Mutating a minibinder against a Methanocella nucleotidyltransferase

The target is a nucleotidyltransferase from Methanocella: MLESFNKYVDLKVLGFFLSSPRVSINVNELARKLKVSPTSVNNAVKLYHKKGYLLKEEKGLAHYYQLDVTNPVIISLKKAYGLDLILSSSPREAFMKADENIISLALYGSYASGEYDEDSDVDFLVVTPSKMETLMDAVRELENRLGKEVNVAVFKPGEWRAMAKKDDAFYKNVIKRHVLLYGAGLK

The starting minibinder is: MRRFSMPFSERTFRRLRPVRRRLKKRGGFVFLAIRNGRIYLLYEGEEEAEKEFEKLAKEVKREA

In silico complex, binder last:
């Protein structure tokens, strides 16, 4: 579904802003980045600005557009778009290939909450009896696929349960906002 | 490969970001893991980059 964004200029434009929420950009520069006509980009950003999806700023003769991260529709779309971006790199396949003994795999952090920006790391939590070093190949592969830094939080099952028992702040934040990708639930 | 660890905090995690980027420009691989309140860094790269890794990681730990 979200892969189809690349087939339509309007959706290609929206996808750019959903993946780069802090970028402010003019029509000509965006058209060059997306390799589409400036006229098509102009039509799309004008539509999205009318809908309240983009903020517009005039700097001299140029019009700059940026994603409105406070718009409720954008909040939902951004979360879904970001999740699909990460899952399209096949993280479950990469991690299971590296460590067949994984008990739980989850996405946490800004991509799980939808608060990511263009500079955000991708954060995975892994519950496994294996050593953390077994996950290095998965991380290397995912960083190459995504063009983003990938971090892992690694726990043996007993260690993860101990985090819950001491009411650790890290544990609470992960439980509050995560996406389970494989295996047993984190609670 | 060189290995380093330090206590986890939001401050130390943020301070490691430019270190990680600098070491990647040297052509190596940085593996960052969090486990039981600690940050672990494993770095694979050329010998000079591994020495730079140790220096920069020690600076971040000292300031933690």

All structures and binding changes here are computational predictions, not laboratory measurements.

The first variant is R35Q/Y40F. Binder Arg35 pairs with target Glu159 near the like-charged Lys156, and both it and Tyr40 touch target Met132. It seems to bind about as strongly as the starting design, which remains the working design. Both replacements keep Met132; losing attraction and repulsion together may even out.

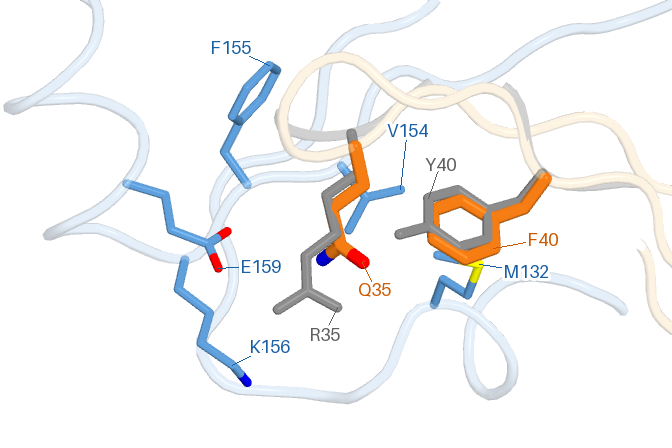
R35Q/Y40F near target Met132 and Glu159, with old side chains gray, new ones orange and target residues blue. In every panel, a dashed line is a polar contact in that particular model; some don't hold up in repeat predictions, and the text doesn't count them.

In M1K/R20M/F31I, binder Met1 touches target Met136, Arg20 engages Glu143, Glu149 and Asn151, and Phe31 lies against Met132, Leu135, Met136, Val139 and Val152. The combination is predicted to be very unfavorable. The pose shifts, Met20 loses the salt bridges and Ile31 keeps only Met132 and Val139, so both polar and hydrophobic anchoring probably suffer.

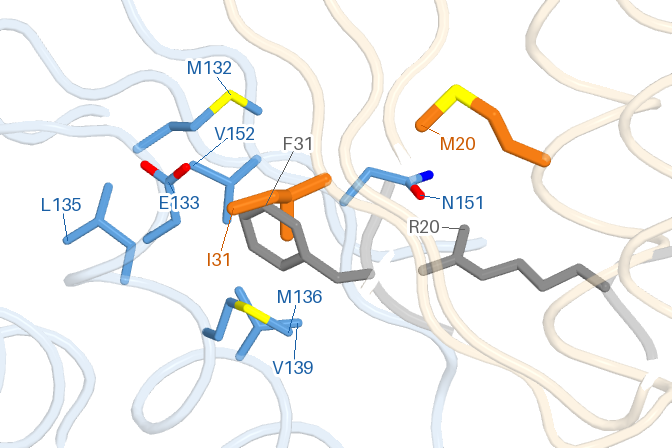
F31I and R20M near target Met136, Val139 and Asn151.

F31L/L42I changes that ring and binder Leu42, which touches target Glu133 and Met136. This is likely a far poorer binder. Ile42 adds Met132, but Leu31 reaches only Met136 and Val139, suggesting that leucine cannot fill the hydrophobic patch.

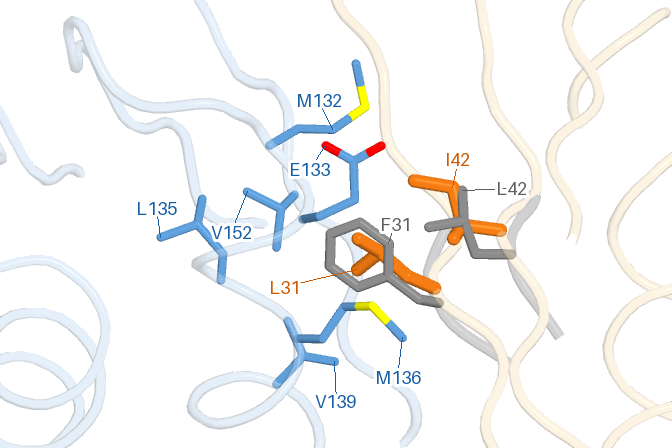
F31L/L42I near target Met132, Met136 and Val139.

R17L/V30I/F31I alters binder Arg17, bonded to target Asp121 and the Asp119 backbone, Val30, which grazes Glu143, and Phe31. The predicted grip is far weaker. No reliable pose emerges, so the cause is unclear.

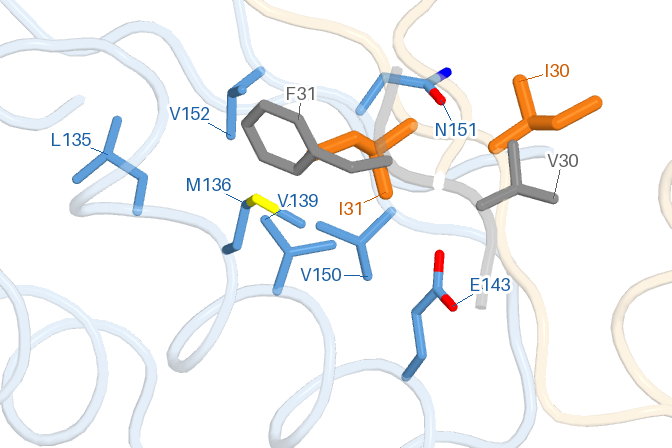
F31I and V30I overlaid on the earlier pose, near target Val139 and Glu143.

L32E/R35V replaces binder Arg35 and Leu32, which touches target Asn151 and bonds backbone to backbone with Val152. Binding seems much weaker in the model. Glu32 keeps only the backbone bond, and Val35 touches Met132 and Val154, while binder Asn36 loses its hydrogen bond to Glu159. A new negative charge may suit this acidic neighborhood poorly.

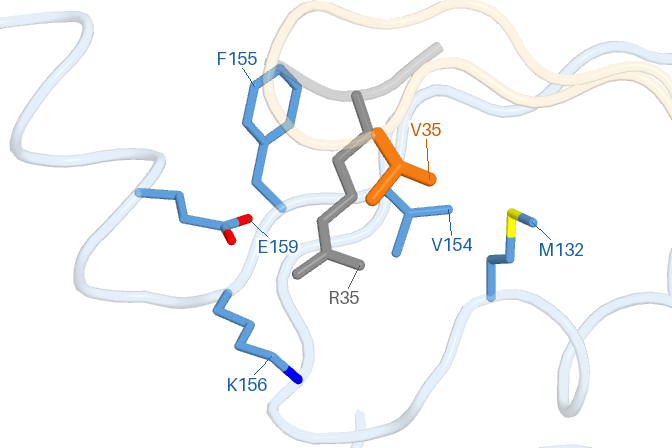
R35V near target Met132, Val154 and Glu159.

R17H/F29L/R35Y changes binder Arg17, Arg35 and Phe29, whose ring covers target Met136, Val139 and Arg140. It is predicted to harm binding greatly. His17 only hydrogen-bonds to Asp121, Leu29 keeps just Arg140, and Tyr35 meets Met132 and Val154. Binder Leu32 loses its backbone bond, suggesting loosened strand pairing.

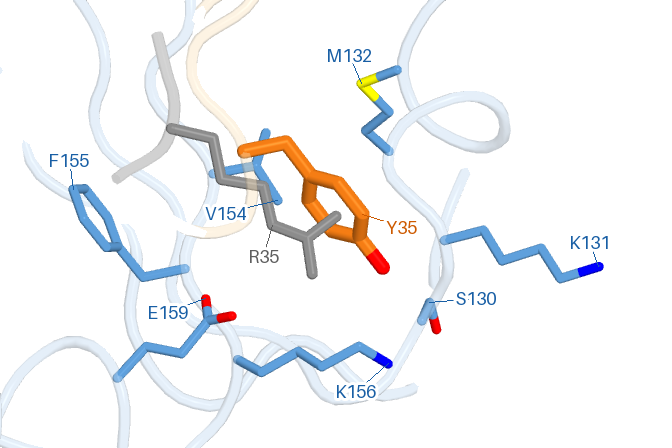
R35Y near target Met132, Val154 and Lys156.

In I34L/A57V, binder Ile34 makes backbone bonds to target Val152 and Val154 and touches Ala153; Ala57 has no steady target contact. This is likely a better binder and becomes the working design. Leu34 keeps the same partners and Val57 gains none, so contacts do not explain the gain.

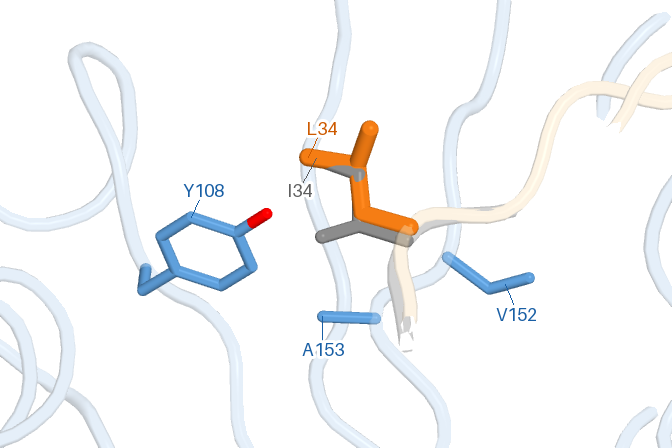
I34L near target Tyr108, Val152 and Ala153.

P18E/L32M/Y40H changes binder Pro18, which has no lasting target contact, Leu32 beside target Asn151, and Tyr40 against Met132. The predicted grip is firmer, and all three mutations are carried forward. Met32 keeps only the backbone bond, His40 retains Met132, and Leu34 now reaches target Phe170. That contact may help, as may removing a helix proline, though Glu18 makes no steady contact.

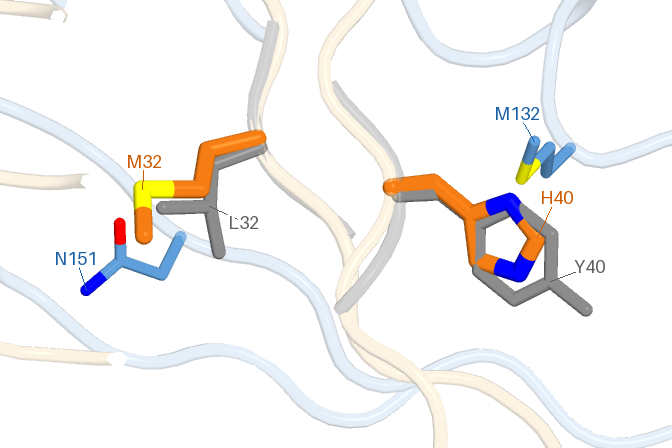
L32M and Y40H near target Asn151 and Met132.

R2L/F8Y/L42I combines binder Arg2 and Phe8, neither in steady contact, with Leu42 against target Glu133 and Met136. It seems to bind about as strongly as the working design, which stays. Ile42 keeps both partners and the other two gain none, consistent with little change, although Leu34 loses Phe170.

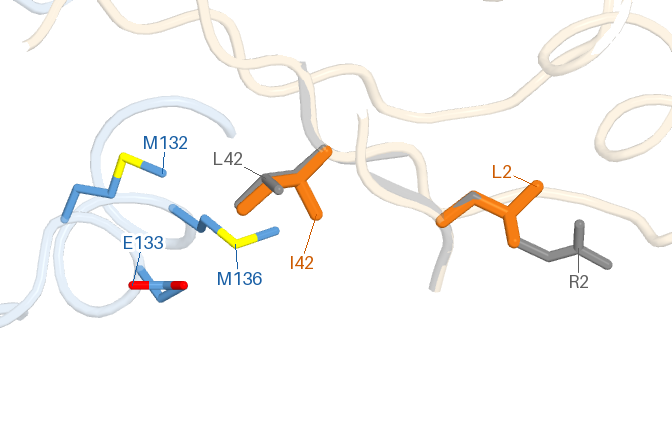
L42I and R2L, with target Met132, Glu133 and Met136.

In R3K/R20K/L34D, binder Arg3 pairs with target Glu133, Arg20 now engages Asp121, Glu149 and Asn151, and Leu34 touches Ala153 and Phe170. The set is predicted to be very unfavorable. Lys3 keeps its salt bridge, but Lys20 pairs with Glu143 instead and Asp34 loses Phe170. Lysine probably cannot reproduce arginine's network, and aspartate suits a hydrophobic site poorly.

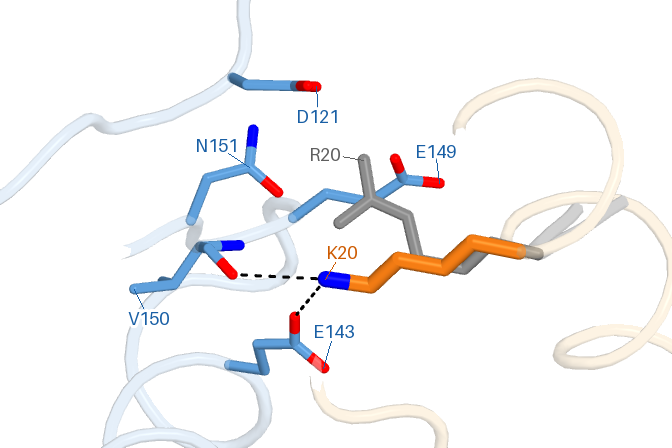
R20K near target Asp121, Glu143, Glu149 and Asn151.

F31L/M32T/L42W changes binder Phe31 on the hydrophobic patch, Met32 paired with target Val152, and Leu42 against Met136. This is likely a much poorer binder. The placement is uncertain, so a smaller residue at 31 and crowding by tryptophan are only possible causes.

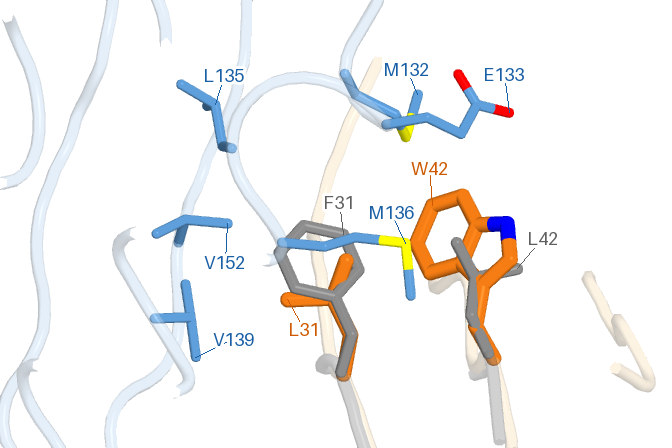
F31L and L42W near target Met132, Met136 and Val139.

R20F/R35P removes binder Arg20's polar network and Arg35's pairing with target Glu159. The modelled grip is far weaker, without a dependable pose. Phenylalanine cannot form salt bridges, and proline may distort the binding strand.

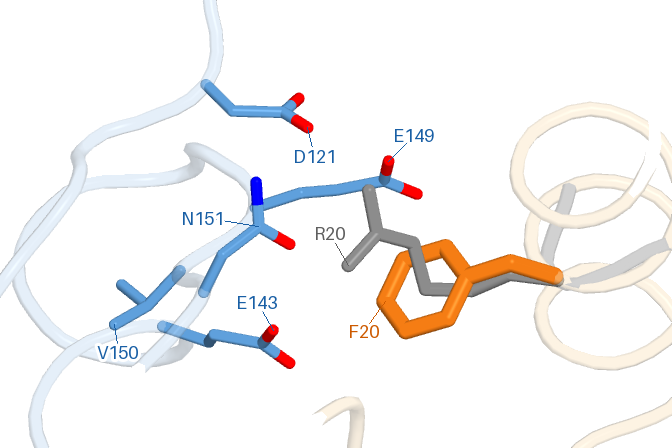
R20F overlaid on the earlier pose, near target Asp121, Glu149 and Asn151.

R35A/L42I changes binder Arg35, near target Lys156 and Glu159, and Leu42, against Glu133 and Met136. It seems to bind more strongly in the model and becomes the working design. Ala35 touches Met132, while Ile42 keeps only Met136. Alanine may relieve repulsion without adding bulk, but neither mutation is tested alone.

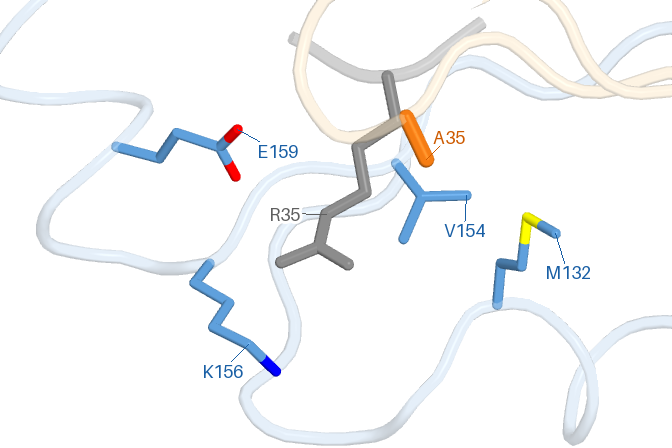
R35A near target Met132, Lys156 and Glu159.

R20K/F31M alters binder Arg20, at target Asp121, Glu149 and Asn151, and Phe31 on the patch. The pair is predicted to be strongly unfavorable. Lys20 turns to Glu143 and the Val150 backbone, and Met31 loses Met132. Both substitutions are conservative, suggesting that shape matters beyond charge and hydrophobicity.

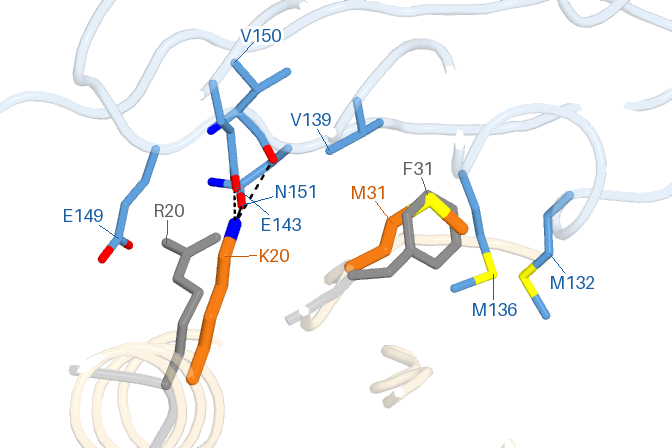
F31M and R20K near target Met132, Glu143 and Val150.

R3K/F31L changes binder Arg3, paired with target Glu133, and Phe31. This is likely a poorer binder. Lys3 preserves the salt bridge while Leu31 misses Leu135 and Val152, so the lost ring is the likelier cause.

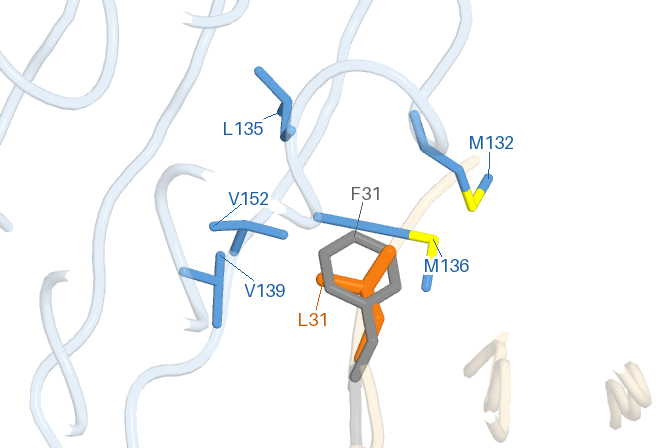
F31L near target Leu135, Met136 and Val152.

F31M/H40Y alters binder Phe31 and His40, both touching target Met132. The predicted grip is weaker. Tyr40 retains Met132, but Met31 loses it while keeping the remaining patch; a flexible chain may fit less snugly than a ring.

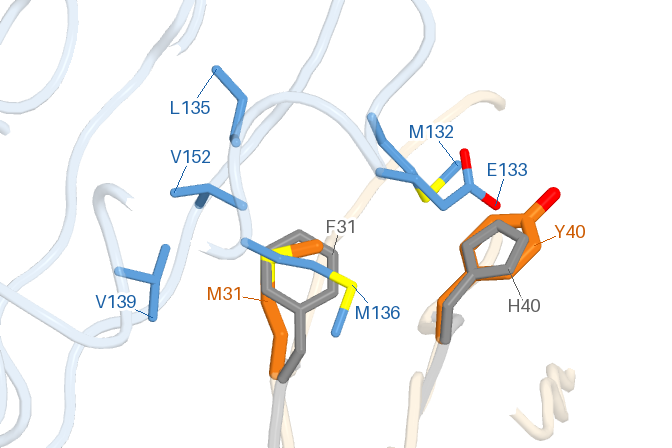
F31M/H40Y near target Met132, Leu135 and Met136.

R20Y/M32G/A33I changes binder Arg20 in its polar network, Met32 paired with target Val152, and Ala33, which brushes Met132 and Val152. Binding seems far weaker in the model, and no trustworthy pose results. Lost charge, a floppier strand and crowding are all plausible causes.

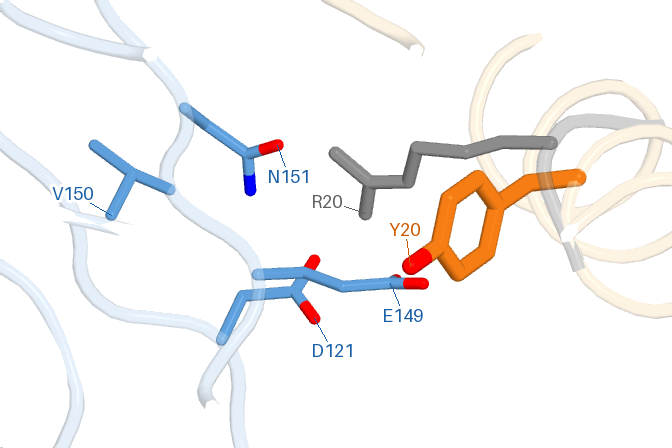
R20Y overlaid on the earlier pose, near target Asp121, Glu149 and Asn151.

F29M/F31L replaces both binder rings lying against target Met136 and Val139. It is predicted to be unfavorable. Met29 keeps only Arg140, Leu31 misses Leu135 and Val152, and binder Glu44 loses its salt bridge to Arg140. Thinner coverage of the target helix probably explains the decline.

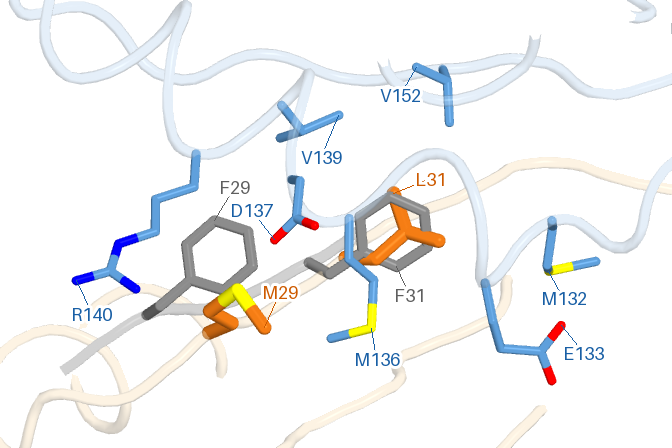
F31L and F29M near target Met136, Val139 and Arg140.

The best design carries P18E/L32M/I34L/R35A/Y40H/L42I/A57V and is predicted to bind far better than the start, with a confidently modelled interface: MRRFSMPFSERTFRRLREVRRRLKKRGGFVFMALANGRIHLIYEGEEEAEKEFEKLVKEVKREA

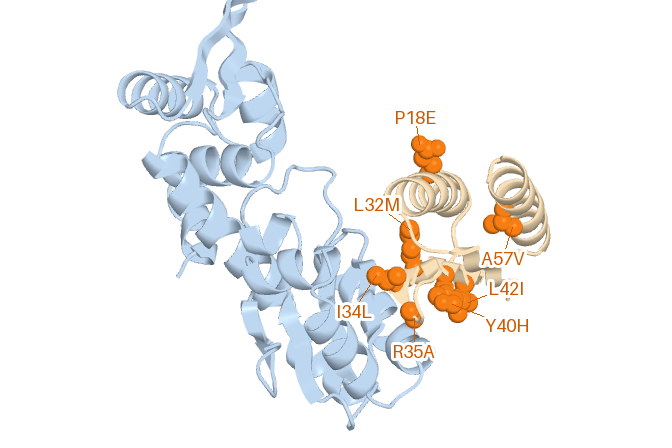
The final complex, target pale blue and binder pale orange, with mutated side chains as orange spheres.

The predictions favor a binder strand whose residues 32 and 34 pair with the backbone of target Val152 and Val154, with methionine at 32 and leucine at 34 reaching Ala153 and Phe170. Beside it, they favor phenylalanines at 29 and 31 covering the hydrophobic surface around target Met136 and Val139. Ala35, His40 and Ile42 border that surface at target Met132 and Met136.

They also favor arginines at binder 17 and 20, facing target Asp119, Asp121, Glu149 and Asn151, with outlying salt bridges from binder Arg3, Lys24 and Glu44 to target Glu133, Glu143 and Arg140. The salt bridge from position 35 appears dispensable.

Every variant replacing binder Arg17, Arg20, Phe29 or Phe31 is predicted to bind worse, although none changes just one residue. With the same caveat, the predictions argue against acidic residues at 32 or 34, glycine at 32, and valine, tyrosine or proline at 35.